A binder for this site on Caenorhabditis elegans profilin-2 has to fit a mostly helical surface of mixed chemistry. Tyrosines, leucines and a tryptophan offer nonpolar area to bury, but among them lie charged and hydroxyl groups that are costly to remove from water unless they find new partners.

The target sequence: MSGWDDYIKLLFGKSPAIKRAAIIGSDGSVWARSGDANAFRATEVELKRFAALFNDINSVPGTGADLEEIHYIVPRVEEKLIFGKKEQTGFFAAKTNQAIVIAMYEGDNAQSASVRAGVEYIAQYLASSGY

The starting binder, a nanobody: AVQLQASGGGFVQPGGSLRLSCAASGFDFIASAMGWFRQAPGKEREFVSAINNPGGRTYYADSVKGRFTISRDNSKNTVYLQMNSLRAEDTATYYCARGSRFRGLEYFRSGSDLVWGQGTQVTVSS

A model of the two together, with the target as the first chain:
Amino acid sequence: MSGWDDYIKLLFGKSPAIKRAAIIGSDGSVWARSGDANAFRATEVELKRFAALFNDINSVPGTGADLEEIHYIVPRVEEKLIFGKKEQTGFFAAKTNQAIVIAMYEGDNAQSASVRAGVEYIAQYLASSGY
Amino acid sequence: AVQLQASGGGFVQPGGSLRLSCAASGFDFIASAMGWFRQAPGKEREFVSAINNPGGRTYYADSVKGRFTISRDNSKNTVYLQMNSLRAEDTATYYCARGSRFRGLEYFRSGSDLVWGQGTQVTVSS
Repeated sequence: MSGWDDYIKLLFGKSPAIKRAAIIGSDGSVWARSGDANAFRATEVELKRFAALFNDINSVPGTGADLEEIHYIVPRVEEKLIFGKKEQTGFFAAKTNQAIVIAMYEGDNAQSASVRAGVEYIAQYLASSGY
Repeated sequence: AVQLQASGGGFVQPGGSLRLSCAASGFDFIASAMGWFRQAPGKEREFVSAINNPGGRTYYADSVKGRFTISRDNSKNTVYLQMNSLRAEDTATYYCARGSRFRGLEYFRSGSDLVWGQGTQVTVSS
């Protein structure tokens, strides 16, 4: 595993609602993912498809998004952020030039704010450092 | 509370070497750019060097390029400055600094929004 695992640990520290996480390249390649009891199980094929959503981000609310073979509705997007919902679970994914930071969470809307803040914190730092 | 503790200064003859260390705590070290500034008596504090993470990209002031090397050890929350071929004009108090996570390394030189530690004195004299 790489030094990118430290950023997964940092991301988990931003919200107890985060259950699984990954940092992937903009091409869908895995740089780090959570494992063991928190295993992030998306395949590389799925992640390449997921990363490509950012190429036409305004169309994503019309199609939704898939991660870990789970289909999420996408209520809306922002320039470099996709969030998906399914019942009391969801995800936030933020893109930089070279990377996508993903956190899968469980909880209601109040808990989702800390998950979004954590994902954006990591993504904003990576962007400022050249990723 | 953010703490930055610089150490390793001392007296050295021209042409000599010193290695400065800066132990950091109270913030997400791996999500911070780190750097060194220096201030000689009667002068403004000036940029010396900075390093990011991940990737370890470095920047140096022109006056120290080729002589100084910045590095970091994320497992120890420590940034280093290896100073070689020291000259009398390198005499200064050296400060380590934490950069803003929202600004690139090029904005480190402005000195704004940085968090500073206590300095360590470097004296280069015969």

Every verdict on binding here comes from evaluating the interfaces of predicted structures, with nothing measured. Residues are numbered sequentially along each chain, without an antibody numbering scheme.

## Round 1: A31V

Binder Ala31, in CDR1, rests against target Tyr121 and Tyr125. With valine in its place the design ranks about the same, so the starting sequence stays. Val31 meets the same rings, and its extra methyl groups appear to be tolerated. Elsewhere, hydrogen bonds form from binder Asn52, Arg57 and Asn74 to target Tyr125, the Ser129 backbone and Asp6, respectively, while Asn52 loses its packing against Ser129.

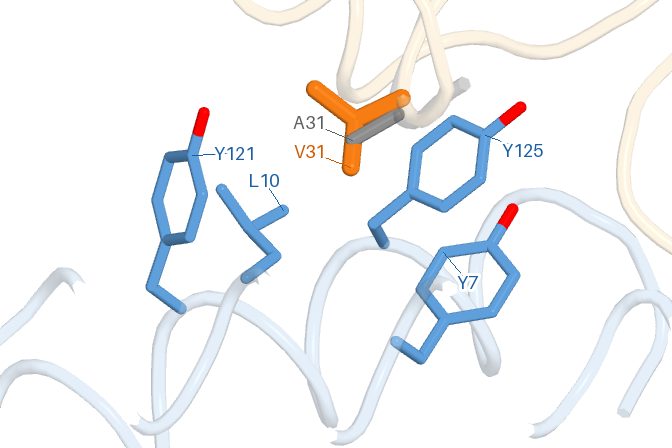
A31V, with the old side chain in gray, the new one in orange, and target Tyr7, Leu10, Tyr121 and Tyr125 in blue. In every panel, a dashed line is a polar contact in that particular model; the description keeps to bonds found in a majority of the models.

## Round 2: A31L

The same alanine, lying against target Tyr121 and Tyr125, becomes leucine. This variant is predicted to bind far worse and cannot be placed reliably on the target. A likely reading is that the space beside the rings accommodates valine but not the longer leucine.

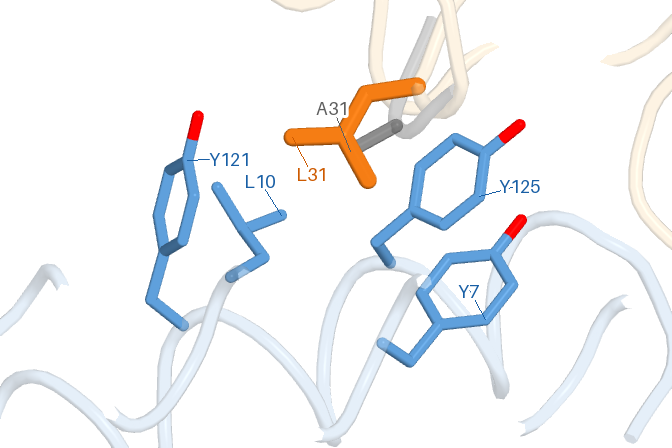
A31L beside target Tyr7, Leu10, Tyr121 and Tyr125.

## Round 3: R103L

Leucine replaces Arg103, a CDR3 residue that only grazes target Ser128. The calculation strongly disfavors the mutation, and no dependable binding mode emerges. So slight an original contact does not explain the loss, though arginine may matter for the loop's shape or charge.

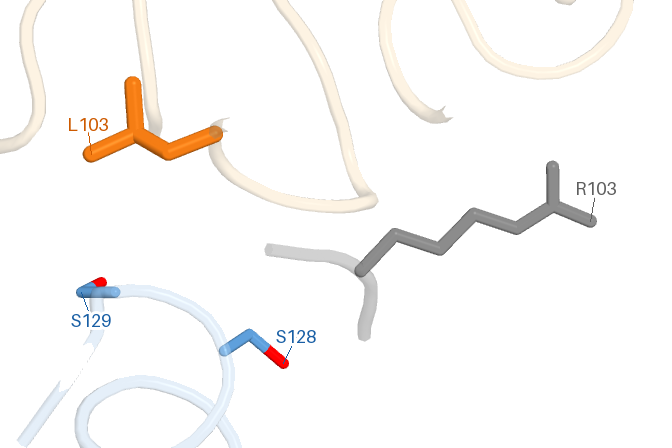
R103L near target Ser128 and Ser129, with the old binder superimposed on the new pose.

## Round 4: F102N

Phe102 in CDR3, also in marginal contact with target Ser128, becomes asparagine. The ranking hardly moves, and the mutation is set aside. Asn102 brushes target Gln124 and Ser128, while binder Asn52 trades packing against target Ser129 for a hydrogen bond to Tyr125. In this design the phenyl ring seems to contribute little.

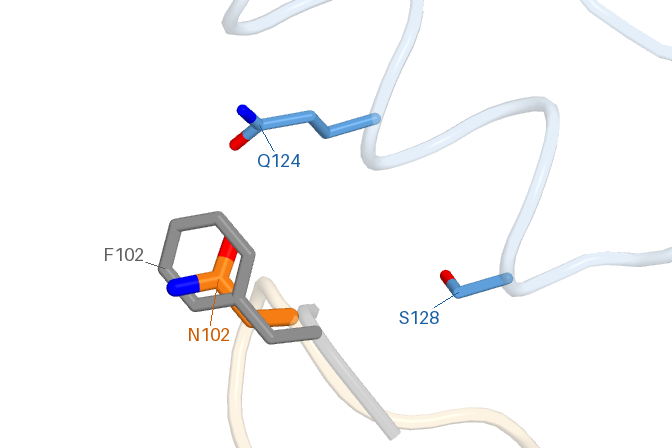
F102N with target Gln124 and Ser128.

## Round 5: D28F

Phenylalanine replaces Asp28 in CDR1, which lies against target Leu10, forms a salt bridge with Lys14 and hydrogen-bonds to Tyr121. The modelled interface deteriorates sharply, leaving the binder's position uncertain. A phenyl ring can reproduce neither polar interaction of the carboxylate, which probably accounts for the loss.

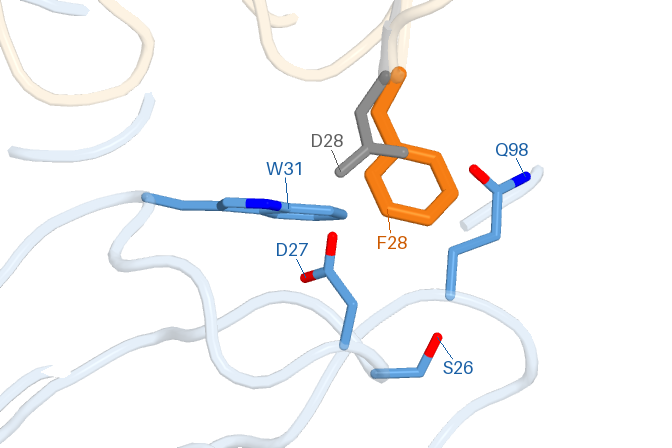
D28F with target Ser26, Asp27, Trp31 and Gln98, the old binder overlaid on the new pose.

## Round 6: S32W

Ser32 in CDR1, which just reaches target Tyr125, becomes tryptophan. The result is expected to be a much weaker binder, and the model finds no convincing placement for it. Light contact need not imply spare room: the indole may crowd Tyr125 or the binder's own loops.

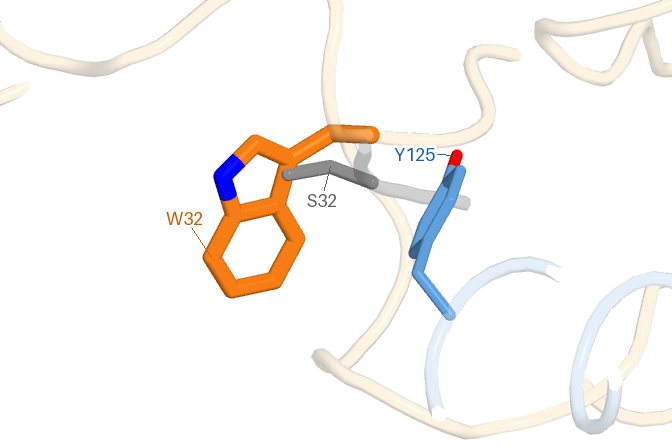
S32W next to target Tyr125.

## Round 7: D28W

Tryptophan takes the place of binder Asp28, the partner of target Leu10, Lys14 and Tyr121. The variant ranks far worse than the starting sequence, still the best design so far. Its orientation on the target is unresolved, plausibly because the bulky, neutral indole cannot pair with lysine as aspartate does.

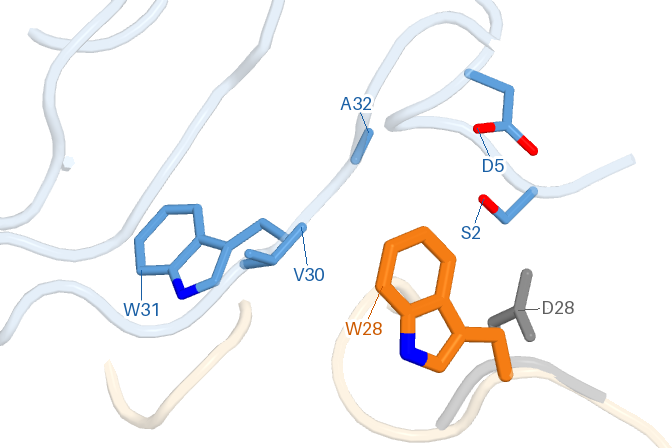
D28W with target Ser2, Asp5, Val30, Trp31 and Ala32, the old binder aligned to the new pose.

## Round 8: G99Q

Gly99 in CDR3, which has no consistent contact with the target, becomes glutamine. The design is predicted to bind better, and G99Q is carried forward. Gln99 makes no lasting contact either, but binder Phe102 now settles against target Tyr121 and Tyr125. The effect therefore looks indirect: replacing a flexible glycine may favor a loop conformation that presents the ring to the tyrosines.

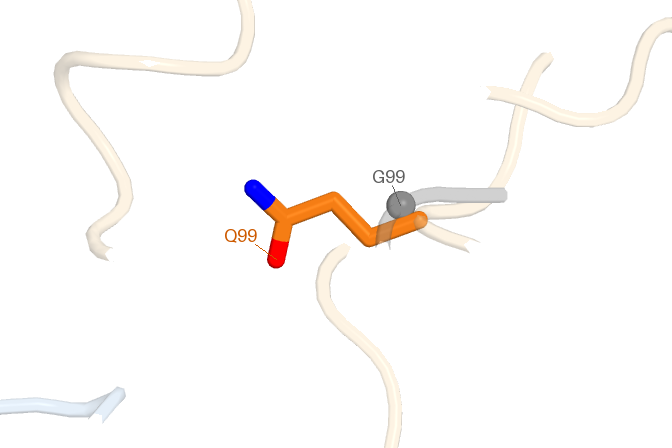
G99Q, with no target residue near enough to be drawn.

## Round 9: S32F

In the G99Q design, phenylalanine replaces binder Ser32, at the fringe of target Tyr125. The mutation is heavily disfavored by the calculation, which gives no trustworthy arrangement of the complex. Taken with S32W, this suggests that the position lacks room for an aromatic ring.

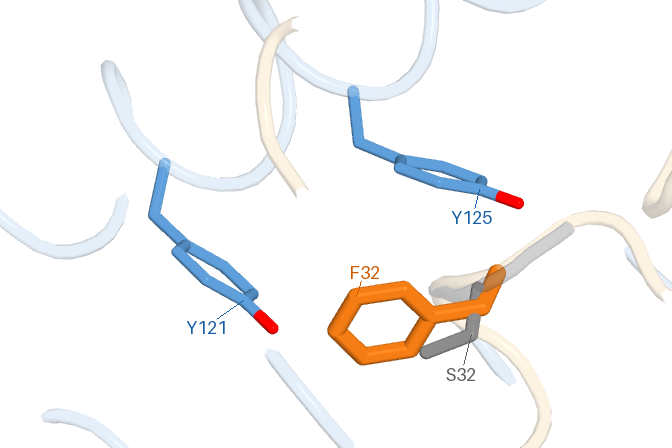
S32F near target Tyr121 and Tyr125.

## Round 10: R57Y

In the best design so far, Arg57 of CDR2 hydrogen-bonds to the backbone of target Ser129. Mutation to tyrosine leaves predicted binding essentially unchanged, and arginine is retained. Tyr57 gives up the hydrogen bond and only skims target Tyr131, so that bond appears dispensable.

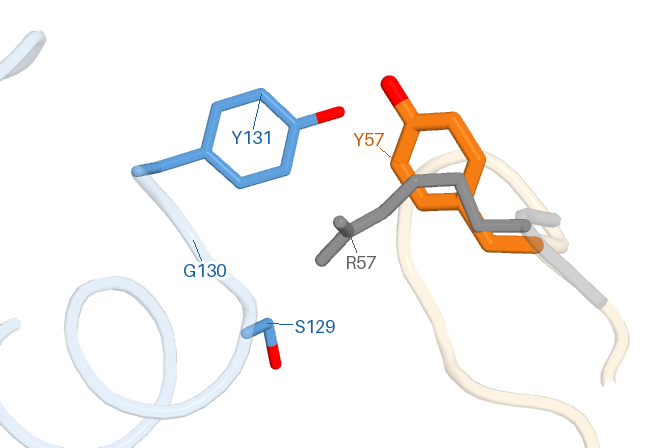
R57Y with target Ser129, Gly130 and Tyr131.

## Round 11: N52Q

Asn52 in CDR2, also hydrogen-bonded to the backbone of target Ser129, is lengthened to glutamine. The modelled interface improves, and N52Q joins G99Q in the best design so far. Gln52 lies against Ser129 without that bond, and binder Asn53 loses its hydrogen bond to target Tyr7. The extra methylene may allow a more comfortable fit, but the contacts alone do not explain the gain.

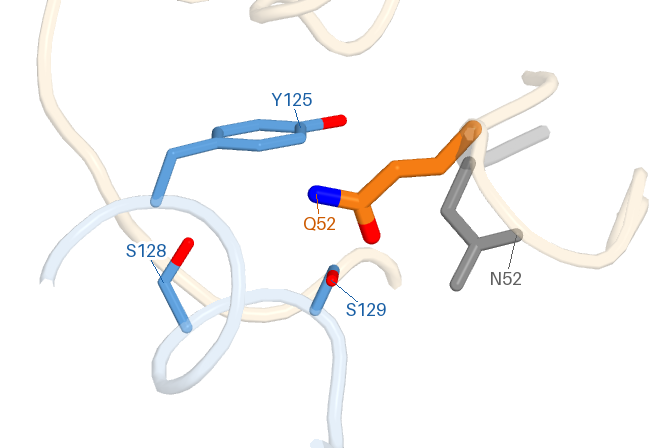
N52Q beside target Tyr125, Ser128 and Ser129.

## Round 12: D28L

Leucine replaces binder Asp28, which now packs against target Leu10 and Tyr121 while keeping its salt bridge to Lys14 and hydrogen bond to Tyr121. The design is predicted to bind much worse, with no well-defined position on the target. Leucine is closer to aspartate in size than either aromatic replacement, which points to the missing carboxylate as the shared cause.

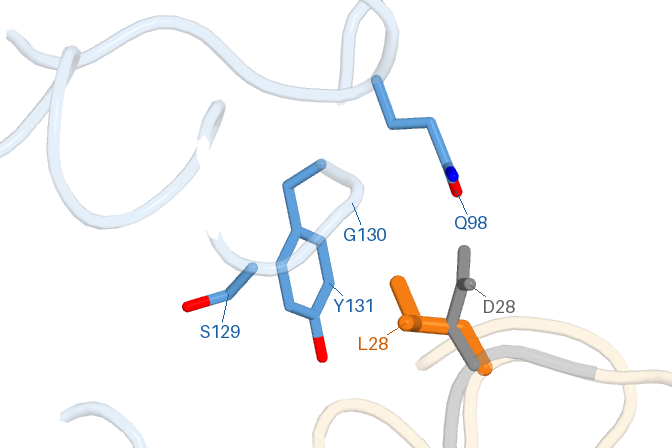
D28L with target Gln98, Ser129, Gly130 and Tyr131, the old binder superimposed on the new pose.

## Round 13: G104A

Gly104 in CDR3, in glancing contact with target Ser128, becomes alanine. The calculation favors this mutation, and it is kept alongside G99Q and N52Q. Ala104 touches Ser128 just as lightly, so the contacts offer no explanation. Alanine restricts backbone motion and may help to steady the loop.

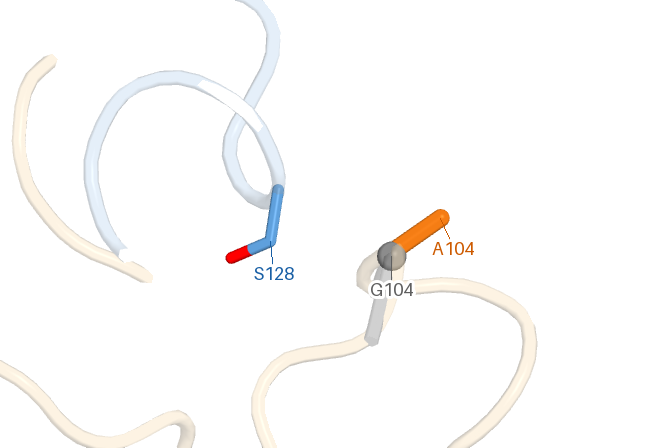
G104A next to target Ser128.

## Round 14: D28F

Phenylalanine is introduced at Asp28 of the triple mutant, where the aspartate still engages target Leu10, Lys14 and Tyr121. The variant ranks far worse and has no reliable docking geometry. The gains in CDR2 and CDR3 apparently cannot make up for losing the carboxylate.

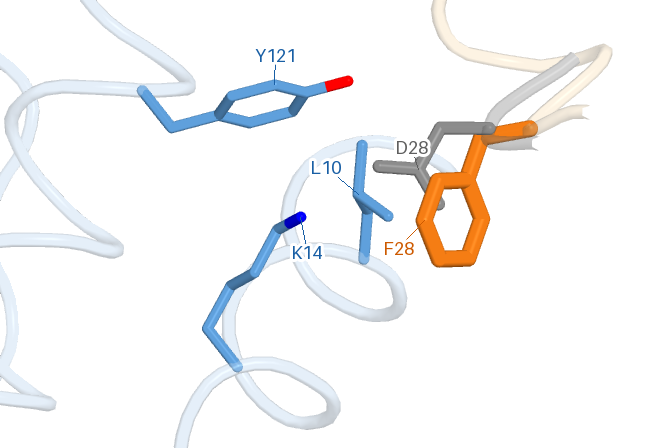
D28F beside target Leu10, Lys14 and Tyr121.

## Round 15: F102N

Asparagine replaces binder Phe102, which in the best design so far lies across target Tyr121, Gln124 and Tyr125. The modelled interface deteriorates greatly, and phenylalanine stays. Asn102 keeps only the packing against Tyr125. Hydrogen bonds form from binder Gln52 to the target Ser129 backbone and from binder Asn53 to target Tyr7, but they do not compensate. The same mutation is neutral in round 4, probably because the ring there has little packing to lose.

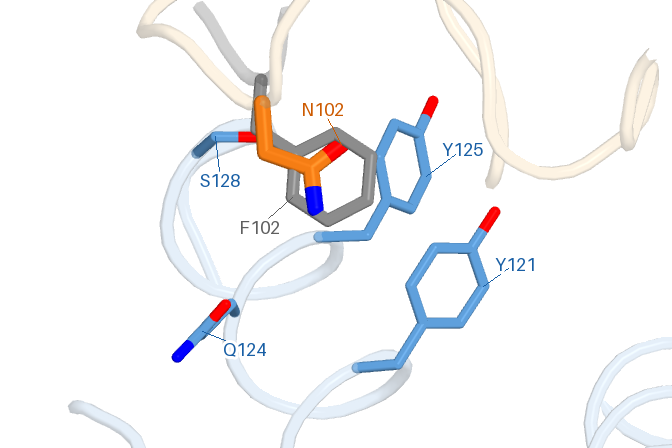
F102N with target Tyr121, Gln124, Tyr125 and Ser128.

The best design overall carries N52Q, G99Q and G104A. It ranks far better than the starting nanobody, and its interface is predicted with confidence.

Its sequence: AVQLQASGGGFVQPGGSLRLSCAASGFDFIASAMGWFRQAPGKEREFVSAIQNPGGRTYYADSVKGRFTISRDNSKNTVYLQMNSLRAEDTATYYCARQSRFRALEYFRSGSDLVWGQGTQVTVSS

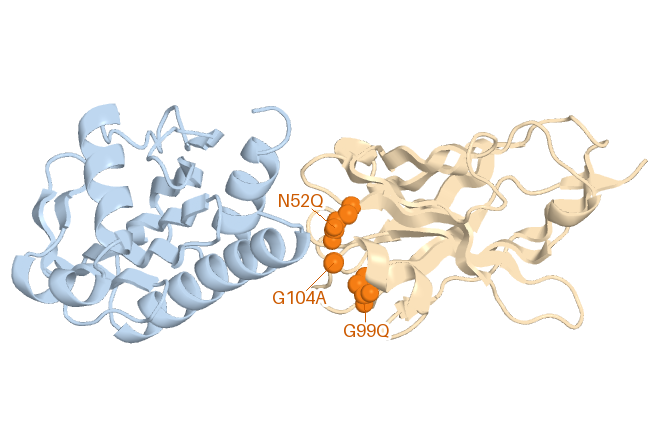
The final complex, with the target in pale blue, the binder in pale orange and the mutated side chains as orange spheres.

Against this target, the predictions favor a binder that combines a charge pair with close nonpolar packing. In CDR1, Asp28 supplies the carboxylate for target Lys14 and Tyr121, and a small residue at 31, alanine or valine, fits against target Tyr121 and Tyr125. In CDR3, the ring of Phe102 covers those same tyrosines and target Gln124, with glutamine at binder position 99 and alanine at 104 preferred to glycine. In CDR2, glutamine at 52 is favored over asparagine beside target Ser129, while position 57 accepts arginine or tyrosine.

Other binder residues carry the modelled interface but are untested by mutation. Ile30 lies against target Asp6, Tyr7 and Leu10, Asn53 makes a backbone hydrogen bond to target Tyr125, and Pro54 nestles among target Trp4, Tyr7, Leu126 and Tyr131.

The predictions disfavor hydrophobic replacements for binder Asp28, leucine at 31 or 103, bulky aromatics at 32, and exchanging Phe102 for asparagine once its ring is seated on the target.